# Antibody Fv designs against a putative PIN family toxin

The target is a putative toxin-antitoxin system toxin component of the PIN family, from Ekhidna sp.

Target sequence: MRVFTDTNFLLSALITDGFSQRVFEEILEQHEPVYSMRVRDELIRKLKTKFQVPNDRIHILLYRIKTYGLVADAEKVKYKLRDANDEIILATAISEKAEVIVTGDKDLLSMNDSISEIEILTPRQFWEKYHEP

Starting Fv, numbered sequentially along each chain: VH: EVQLVESGGGLVKPGGSLKLSCAASGFTFSEYWMSWVRQSPEKRLEWVAEVNLDGSRTYYPDTLTGRFTISRDNAKNTLYLEMTSLRSEDTAMYYCASSNYDVEYWGQGTLVTVSA VL: DIVMTQSPSSLAVSVGEKVTMSCRSSQSDLDDDLLPLFLAWFQQKPGQSPKMLIYWGSRLASGVPDRFTGSGSGTDFTLTISSVQAEDLAVYYCKQEGGSQTFGGGTKLEIK

Predicted complex (target, then binder):
């Protein structure tokens, strides 16, 4: 399954030892993970400035997502959201034919019942629906 | 207006010590990683030191280990470089720079000359 | 240790000409897709401090004209000026920020 992951999911998965890390490993092993240039750029910026990760450590963390499909951001948006960044994320995931967005973003999650092009799930919801015991 | 103003350069004899300062204004100093970069008379640029946001971690090239110490005082918006055991090859223009990957401010530099 | 090699060491062109200069890293700690994220280009005009032109391999810094283009993959990187202006007289440096921060030796651009 083509699974789009956002910045905050990737931060949680890469920096913490918890449930998001387990979902991340499942996505890497069993699915086709993708993210956008916008997500990657935000990830690098937050690693440096918010989490104060030195450059050599950032290289190591990015290597863990080396197999991720990197896609260009969408030029057109279809759906209005409160945050224009979320509009671009949703449009990018749809245009790149992702089947699921895995996110904790409540604005994105609120769209799940309103659109048919893509599922928008929390890491917990994705795990419960698609993880095979 | 963003400004980084270096000071404390001058002439020093080999084996001597010098402490450089960089005064920052026009941006939120504590939100930026800070660096020192030097330029030799031959115009070669060399990274000298880097410090994180709160000063808790410092980074240096292996070639300068033990001689240079970077520090910062966020209450005074000031970056420092303490240099010891100076050598003639340390003669350079020393620049203060902010670095968060996508935003980089540079000062005008302060000249350090190490000569007998 | 990483060595950043820039070529040519100098060149002279007329206003309006296209300029291409290169930067090569001696090693890659990352694959071809990740290494450009740690590459920057700097411009140093005579008597001035360096100024960032390009970050993350291809992104324009604030206030930089779009005639400047950064590109590259693996260990090979290029800065292009599509139509040189008189104010582009400078030395251009690449910098790799991965692990150790390393500058290239520079390319001096002169205007005929």
């Amino acid at each position: 399954m083509r699974v789009f992951t956002d910045t905050n999911f990737l931060l949680s998965a890469l920096i913490t030892d918890g449930f998001s890390q387990r979902v991340f490993e499942e996505i890497l092993e069993q699915h086709e993970p993708v993210y956008s240039m916008r997500v990657r750029d935000e990830l690098i910026r937050k690693l440096k400035t918010k989490f104060q990760v030195p450059n050599d450590r950032i290289h190591i963390l990015l290597y863990r997502i080396k197999t991720y499909g990197l896609v260009a951001d969408a030029e057109k948006v279809k759906y209005k959201l409160r945050d224009a960044n979320d509009e671009i994320i949703l449009a990018t995931a749809i245009s790149e034919k992702a089947e699921v967005i895995v996110t904790g973003d409540k604005d994105l999650l609120s769209m799940n019942d309103s659109i048919s092009e893509i599922e928008i799930l929390t890491p917990r919801q994705f795990w419960e629906k698609y993880h095979e015991p | 207006e963003v400004q980084l103003v270096e000071s404390g350069g001058g002439l020093v004899k080999p084996g001597g010590s010098l402490k450089l300062s960089c005064a920052a204004s026009g941006f939120t100093f504590s939100e930026y990683w800070m660096s020192w970069v030097r330029q030799s008379p031959e115009k070669r640029l060399e990274w000298v030191a880097e410090v994180n946001l709160d000063g808790s971690r410092t980074y240096y090239p292996d070639t300068l280990t033990g001689r240079f110490t970077i520090s910062r005082d966020n209450a005074k918006n000031t970056l420092y470089l303490e240099m010891t055991s100076l050598r003639s090859e340390d003669t350079a223009m020393y620049y203060c720079a902010s670095s968060n990957y996508d935003v980089e401010y540079w000062g005008q530099g302060t000249l350090v000359t190490v000569s007998a | 240790d990483i060595v950043m090699t820039q070529s040519p060491s100098s060149l002279a062109v007329s206003v309006g000409e296209k300029v291409t200069m290169s930067c090569r890293s001696s090693q890659s700690d990352l694959d071809d897709d990740l290494l450009p994220l740690f590459l920057a280009w700097f411009q140093q005009k005579p008597g001035q401090s360096p100024k960032m032109l390009i970050y993350w391999g291809s992104r324009l810094a604030s206030g930089v004209p779009d005639r400047f283009t950064g590109s590259g993959s693996g260990t090979d990187f290029t800065l292009t000026i599509s139509s040189v202006q008189a104010e582009d007289l400078a030395v251009y440096y690449c910098k790799q920020e991965g692990g150790s921060q390393t500058f290239g030796g520079g390319t001096k651009l002169e205007i005929k």

All structures and effects of sequence changes described here are computational predictions, not measurements.

## Contacts around target R45 and N55

The first design replaces D with E at heavy position 102 and ranks worse than the starting Fv, which remains the reference. Heavy D102, in CDR-H3, lies against target R45 and forms a salt bridge with it. With E, the binder cannot be placed reliably. The charge is unchanged, so the longer side chain may be a poorer fit.

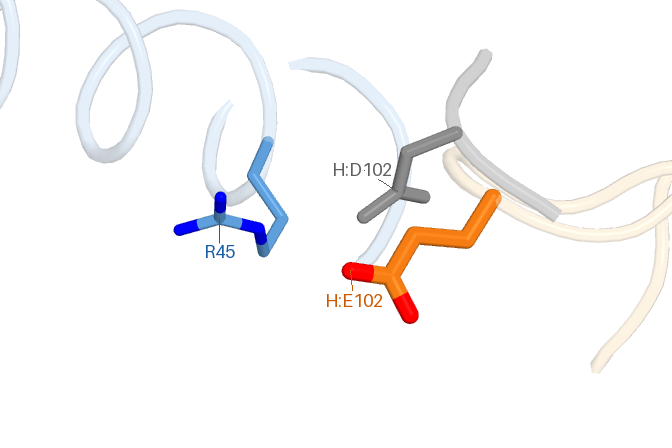
D to E at heavy position 102 beside target R45, with the old side chain in gray, the new one in orange and the target in blue. Throughout, dashed lines are the polar contacts of just the one model drawn; the text goes by what most predictions agree on, which may be fewer bonds.

The next design combines R to Q at heavy position 57 with F to W at light position 38, and comes out ahead in the prediction. Heavy R57, in CDR-H2, has no consistent contact, and Q only grazes target Q52. Light F38, in CDR-L1, rests on target I58, H59 and L62, whereas W rests on N55, I58 and H59 and hydrogen bonds to H59. Light L34 also gains contact with target H59. The indole offers a broader surface and a hydrogen bond donor that F lacks, although this design cannot separate the two replacements. Both enter the reference.

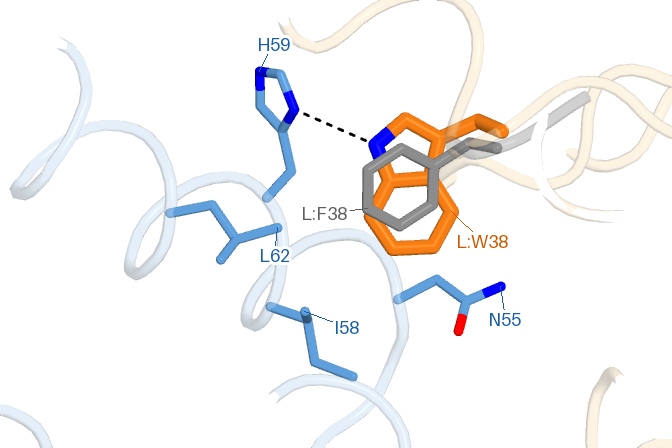
F to W at light position 38, with target N55, I58, H59 and L62.

Replacing E with D at light position 97, in CDR-L3, gives a predicted gain and is carried forward. The backbone hydrogen bond to target N55 persists, and the shorter side chain now bonds to N55 as well. Elsewhere, light G98 gains a backbone-to-backbone hydrogen bond with target D56, and heavy L53 meets target T49. The shorter acid probably lets the loop settle closer to the target helix that holds N55 and D56.

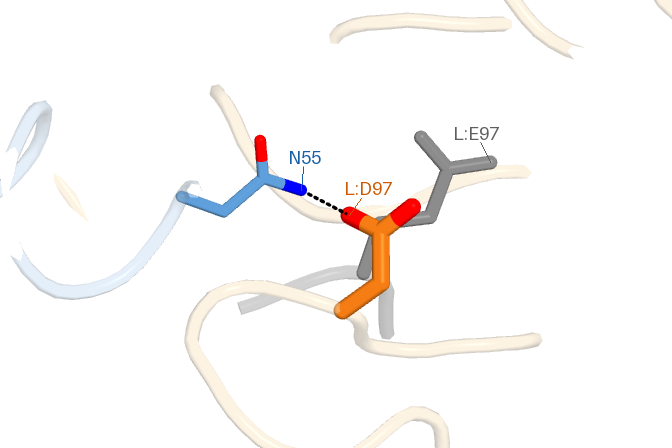
E to D at light position 97, next to target N55.

## CDR-H3 and CDR-L3

With N to F at heavy position 100, the design scores far below the reference. Heavy N100 sits against target T49, while the position of the variant on the target is uncertain. A large nonpolar ring may not fit where a small amide lies, but no dependable contacts are available to confirm this. N stays.

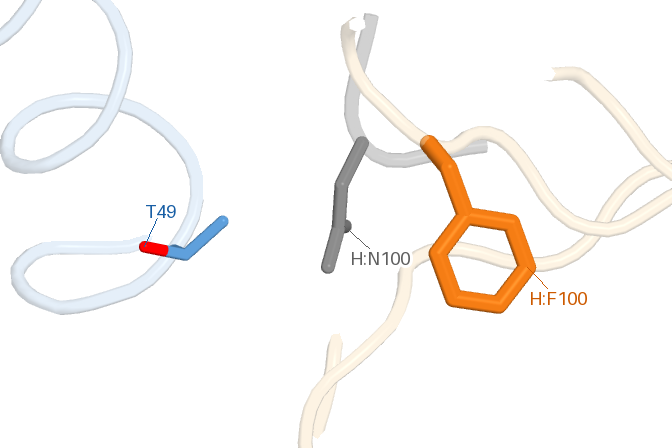
N to F at heavy position 100 near target T49, with the variant overlaid on the pose of the reference.

Y to H at heavy position 101, together with D to L at light position 97, produces a predicted loss. Heavy Y101 contacts target I44, K48 and N55 and hydrogen bonds to N55, whereas the smaller H retains only K48. Light L97 merely brushes target N55, without the hydrogen bonds made by D. The contacts of heavy L53 with target T49 and light G98 with target D56 also disappear. Depriving target N55 of polar partners is a plausible cause, though neither replacement can be blamed alone. Neither is kept.

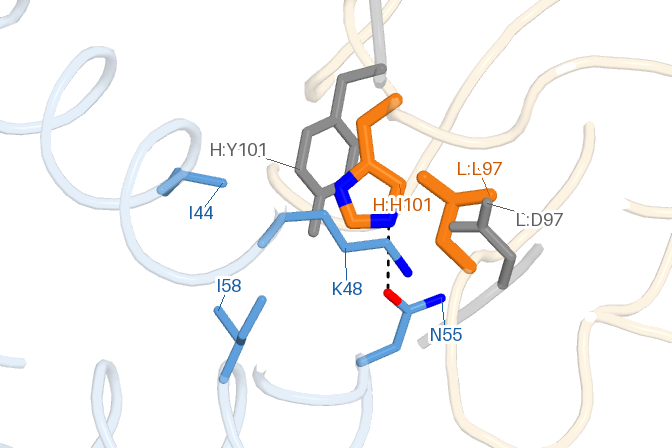
Y to H at heavy position 101 and D to L at light position 97, with target I44, K48, N55 and I58.

A design with G to S at light position 99 comes out behind and is set aside. Either residue makes only marginal contact with target D56, and the differences lie elsewhere. Heavy Y101 leaves target K48, heavy D102 loses its salt bridge to target R45, and light D97 loses its backbone hydrogen bond to target N55. Glycine may permit a loop shape that supports the wider interface.

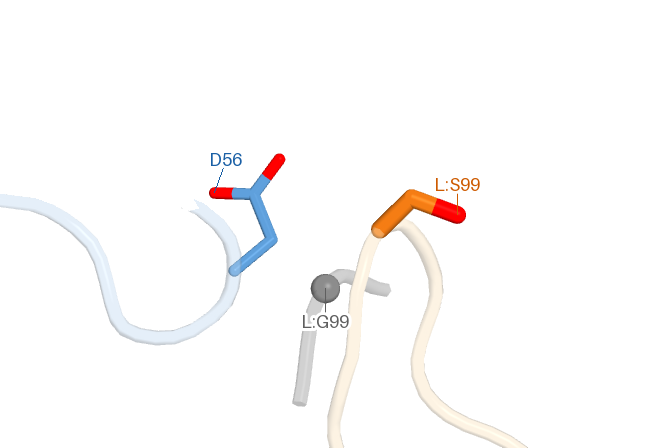
G to S at light position 99, beside target D56.

G to L at light position 98 ranks better, and this design becomes the reference. The glycine's backbone hydrogen bond with target D56 gives way to leucine packing against target H59, and light W38 gains contact with target I44. The added nonpolar contact appears to outweigh the lost bond.

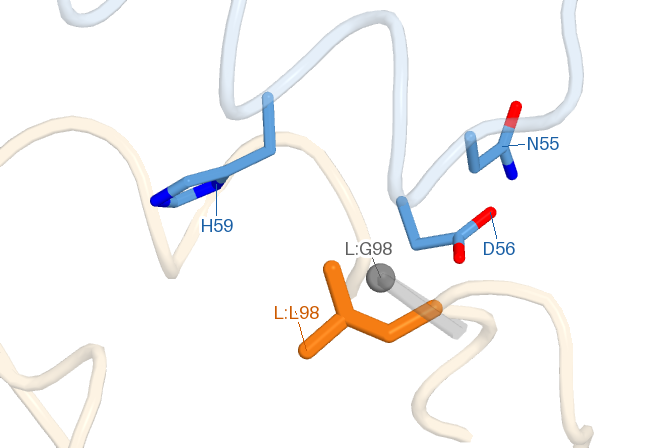
G to L at light position 98, with target N55, D56 and H59.

## CDR-L1 and the surrounding interface

Pairing L to P at light position 30 with G to S at light position 99 brings a large predicted loss. Neither L nor P at position 30 holds a consistent contact here, and light S99 loses the glycine's faint contact with target N55 and D56. Such small differences do not explain the outcome. Both replacements restrict backbone freedom and could distort their loops. The reference is unchanged.

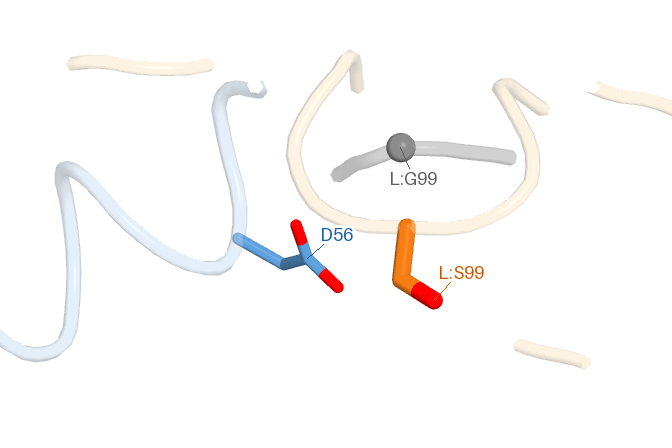
A close view of G to S at light position 99 and target D56.

The design with D to Y at light position 31 and W to F at light position 38 ranks far worse and is dropped. In the reference, light D31 has no persistent partner, while light W38 contacts target I44, N55, I58, H59 and L62 and hydrogen bonds to H59. The variant has no reliably modelled arrangement, and this comparison alone cannot apportion the loss.

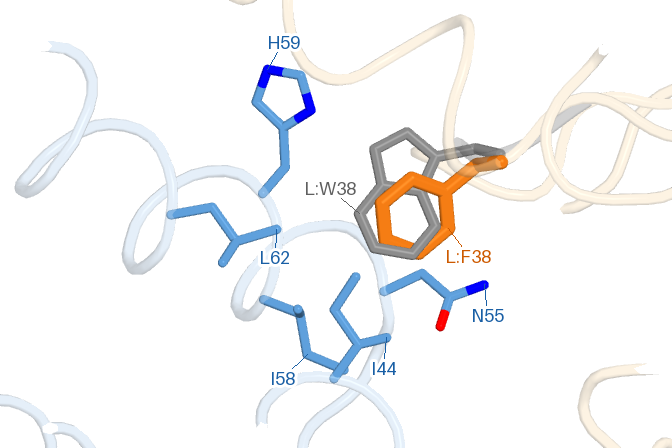
W to F at light position 38 among target I44, N55, I58, H59 and L62, with the variant superimposed on the reference.

Y to V at light position 55, combined with G to A at light position 99, scores below the reference. Light Y55, a framework residue, skims target R45, and V makes no lasting contact. Light A99 now presses against target D56, but light L37 loses target I44 and light W56 loses target R45. The smaller valine may give nearby residues less support, or alanine may shift CDR-L3. Neither is retained.

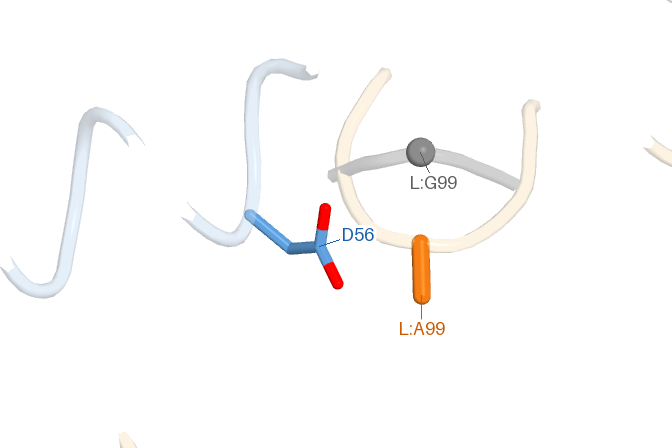
G to A at light position 99, next to target D56.

With D to G at heavy position 102 and L to N at light position 34, the design comes out far behind and is discarded. Heavy D102 only grazes target R45 in the current reference, whereas light L34 lies across target H59, L62 and Y63. The prediction does not settle on a placement for the variant. A polar amide may suit that largely nonpolar patch poorly, and glycine may loosen CDR-H3, but the effects are not separated.

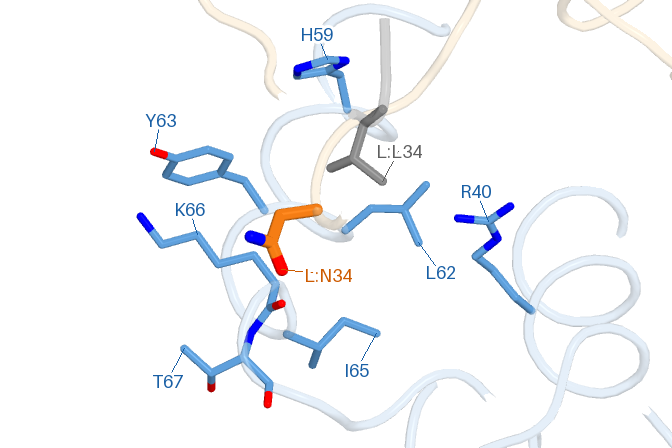
L to N at light position 34, overlaid on the reference pose, with target R40, H59, L62, Y63, I65, K66 and T67.

D to Y at light position 31, now on its own, gives a large predicted loss, so D stays. The variant's placement is again uncertain, and this replacement could account for much of the earlier loss in combination with light F38. Contacts in the reference offer no explanation, although light D31 forms a salt bridge with target K66 in the starting Fv. Its charge or small size may help to position CDR-L1.

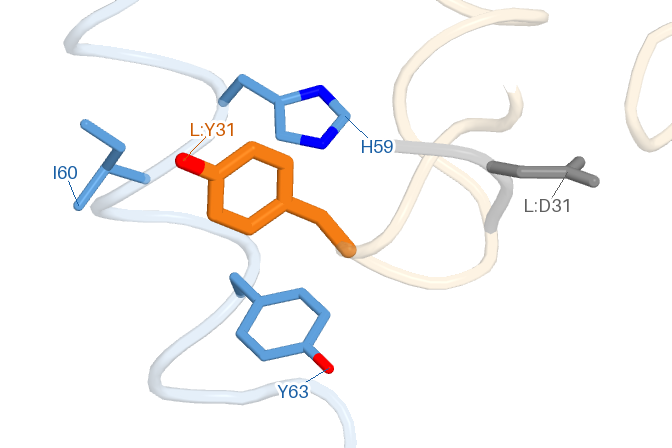
D to Y at light position 31 near target H59, I60 and Y63, with the variant placed in the pose of the reference.

W to F at light position 38, also on its own, ranks worse. F keeps target N55, I58 and H59 but gives up I44, L62 and the hydrogen bond to H59. Light D97 gains packing against target N55, evidently without making up the difference. This comparison isolates a preference for W, probably reflecting its larger ring and its NH donor, and W is retained.

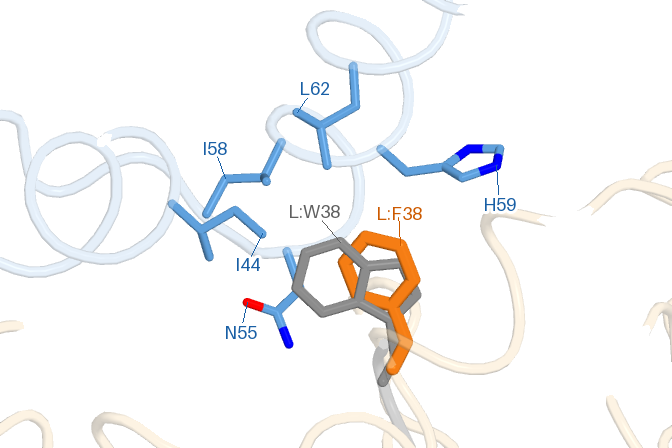
W to F at light position 38, with target I44, N55, I58, H59 and L62.

W to L at heavy position 33, with W to S at light position 38, scores far below the reference. Heavy W33, in CDR-H1, lies against target K48, Q52, V53 and P54 and hydrogen bonds to the K48 backbone. Light W38 spans the target surface from I44 to L62. The variant cannot be positioned with confidence. Removing both indoles probably takes away too much packing, although the share due to heavy position 33 is unknown. Neither replacement is kept.

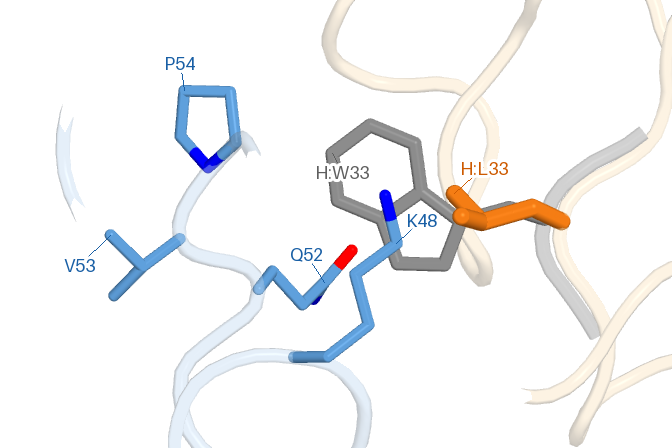
W to L at heavy position 33, superimposed on the reference pose, with target K48, Q52, V53 and P54.

## The interface as a whole

The best design carries R to Q at heavy position 57, F to W at light position 38, E to D at light position 97 and G to L at light position 98. It ranks far better than the starting Fv, and its interface is predicted with confidence.

Final sequence: VH: EVQLVESGGGLVKPGGSLKLSCAASGFTFSEYWMSWVRQSPEKRLEWVAEVNLDGSQTYYPDTLTGRFTISRDNAKNTLYLEMTSLRSEDTAMYYCASSNYDVEYWGQGTLVTVSA VL: DIVMTQSPSSLAVSVGEKVTMSCRSSQSDLDDDLLPLWLAWFQQKPGQSPKMLIYWGSRLASGVPDRFTGSGSGTDFTLTISSVQAEDLAVYYCKQDLGSQTFGGGTKLEIK

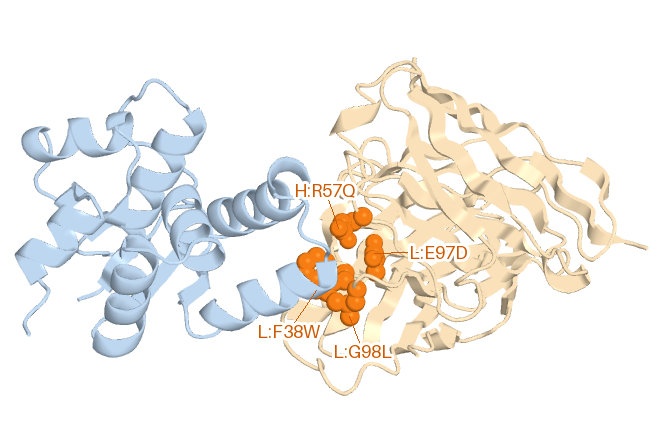
The whole final complex, with the target in pale blue, the binder in pale orange and the side chains that differ from the starting Fv as orange spheres.

The predictions favor aromatic and nonpolar side chains over the target's helices, with polar partners for target N55 and H59. The clearest support comes from single replacements on the light chain: W at 38 for broad packing and a hydrogen bond to target H59, a short acid at 97 for target N55, and L at 98 against target H59.

Other roles rest mainly on modelled contacts. The aromatic heavy W33 and Y101 both contact target K48, heavy N52 and the backbone of heavy L53 hydrogen bond to target Q52, and the small heavy N100 meets target T49. Light L34 covers target H59, L62 and Y63, light L37 and W56 cover target I44, and the positive light R59 pairs with target D41.

The predictions disfavor F at heavy 100, E at heavy 102, Y at light 31 and S at light 99. Designs that shrink the interface aromatics also fall behind, as does the one with a polar residue at light 34, though most of these carry a second replacement. Little direct contact does not make a position free to change: the predictions favor keeping both D at light 31 and G at light 99.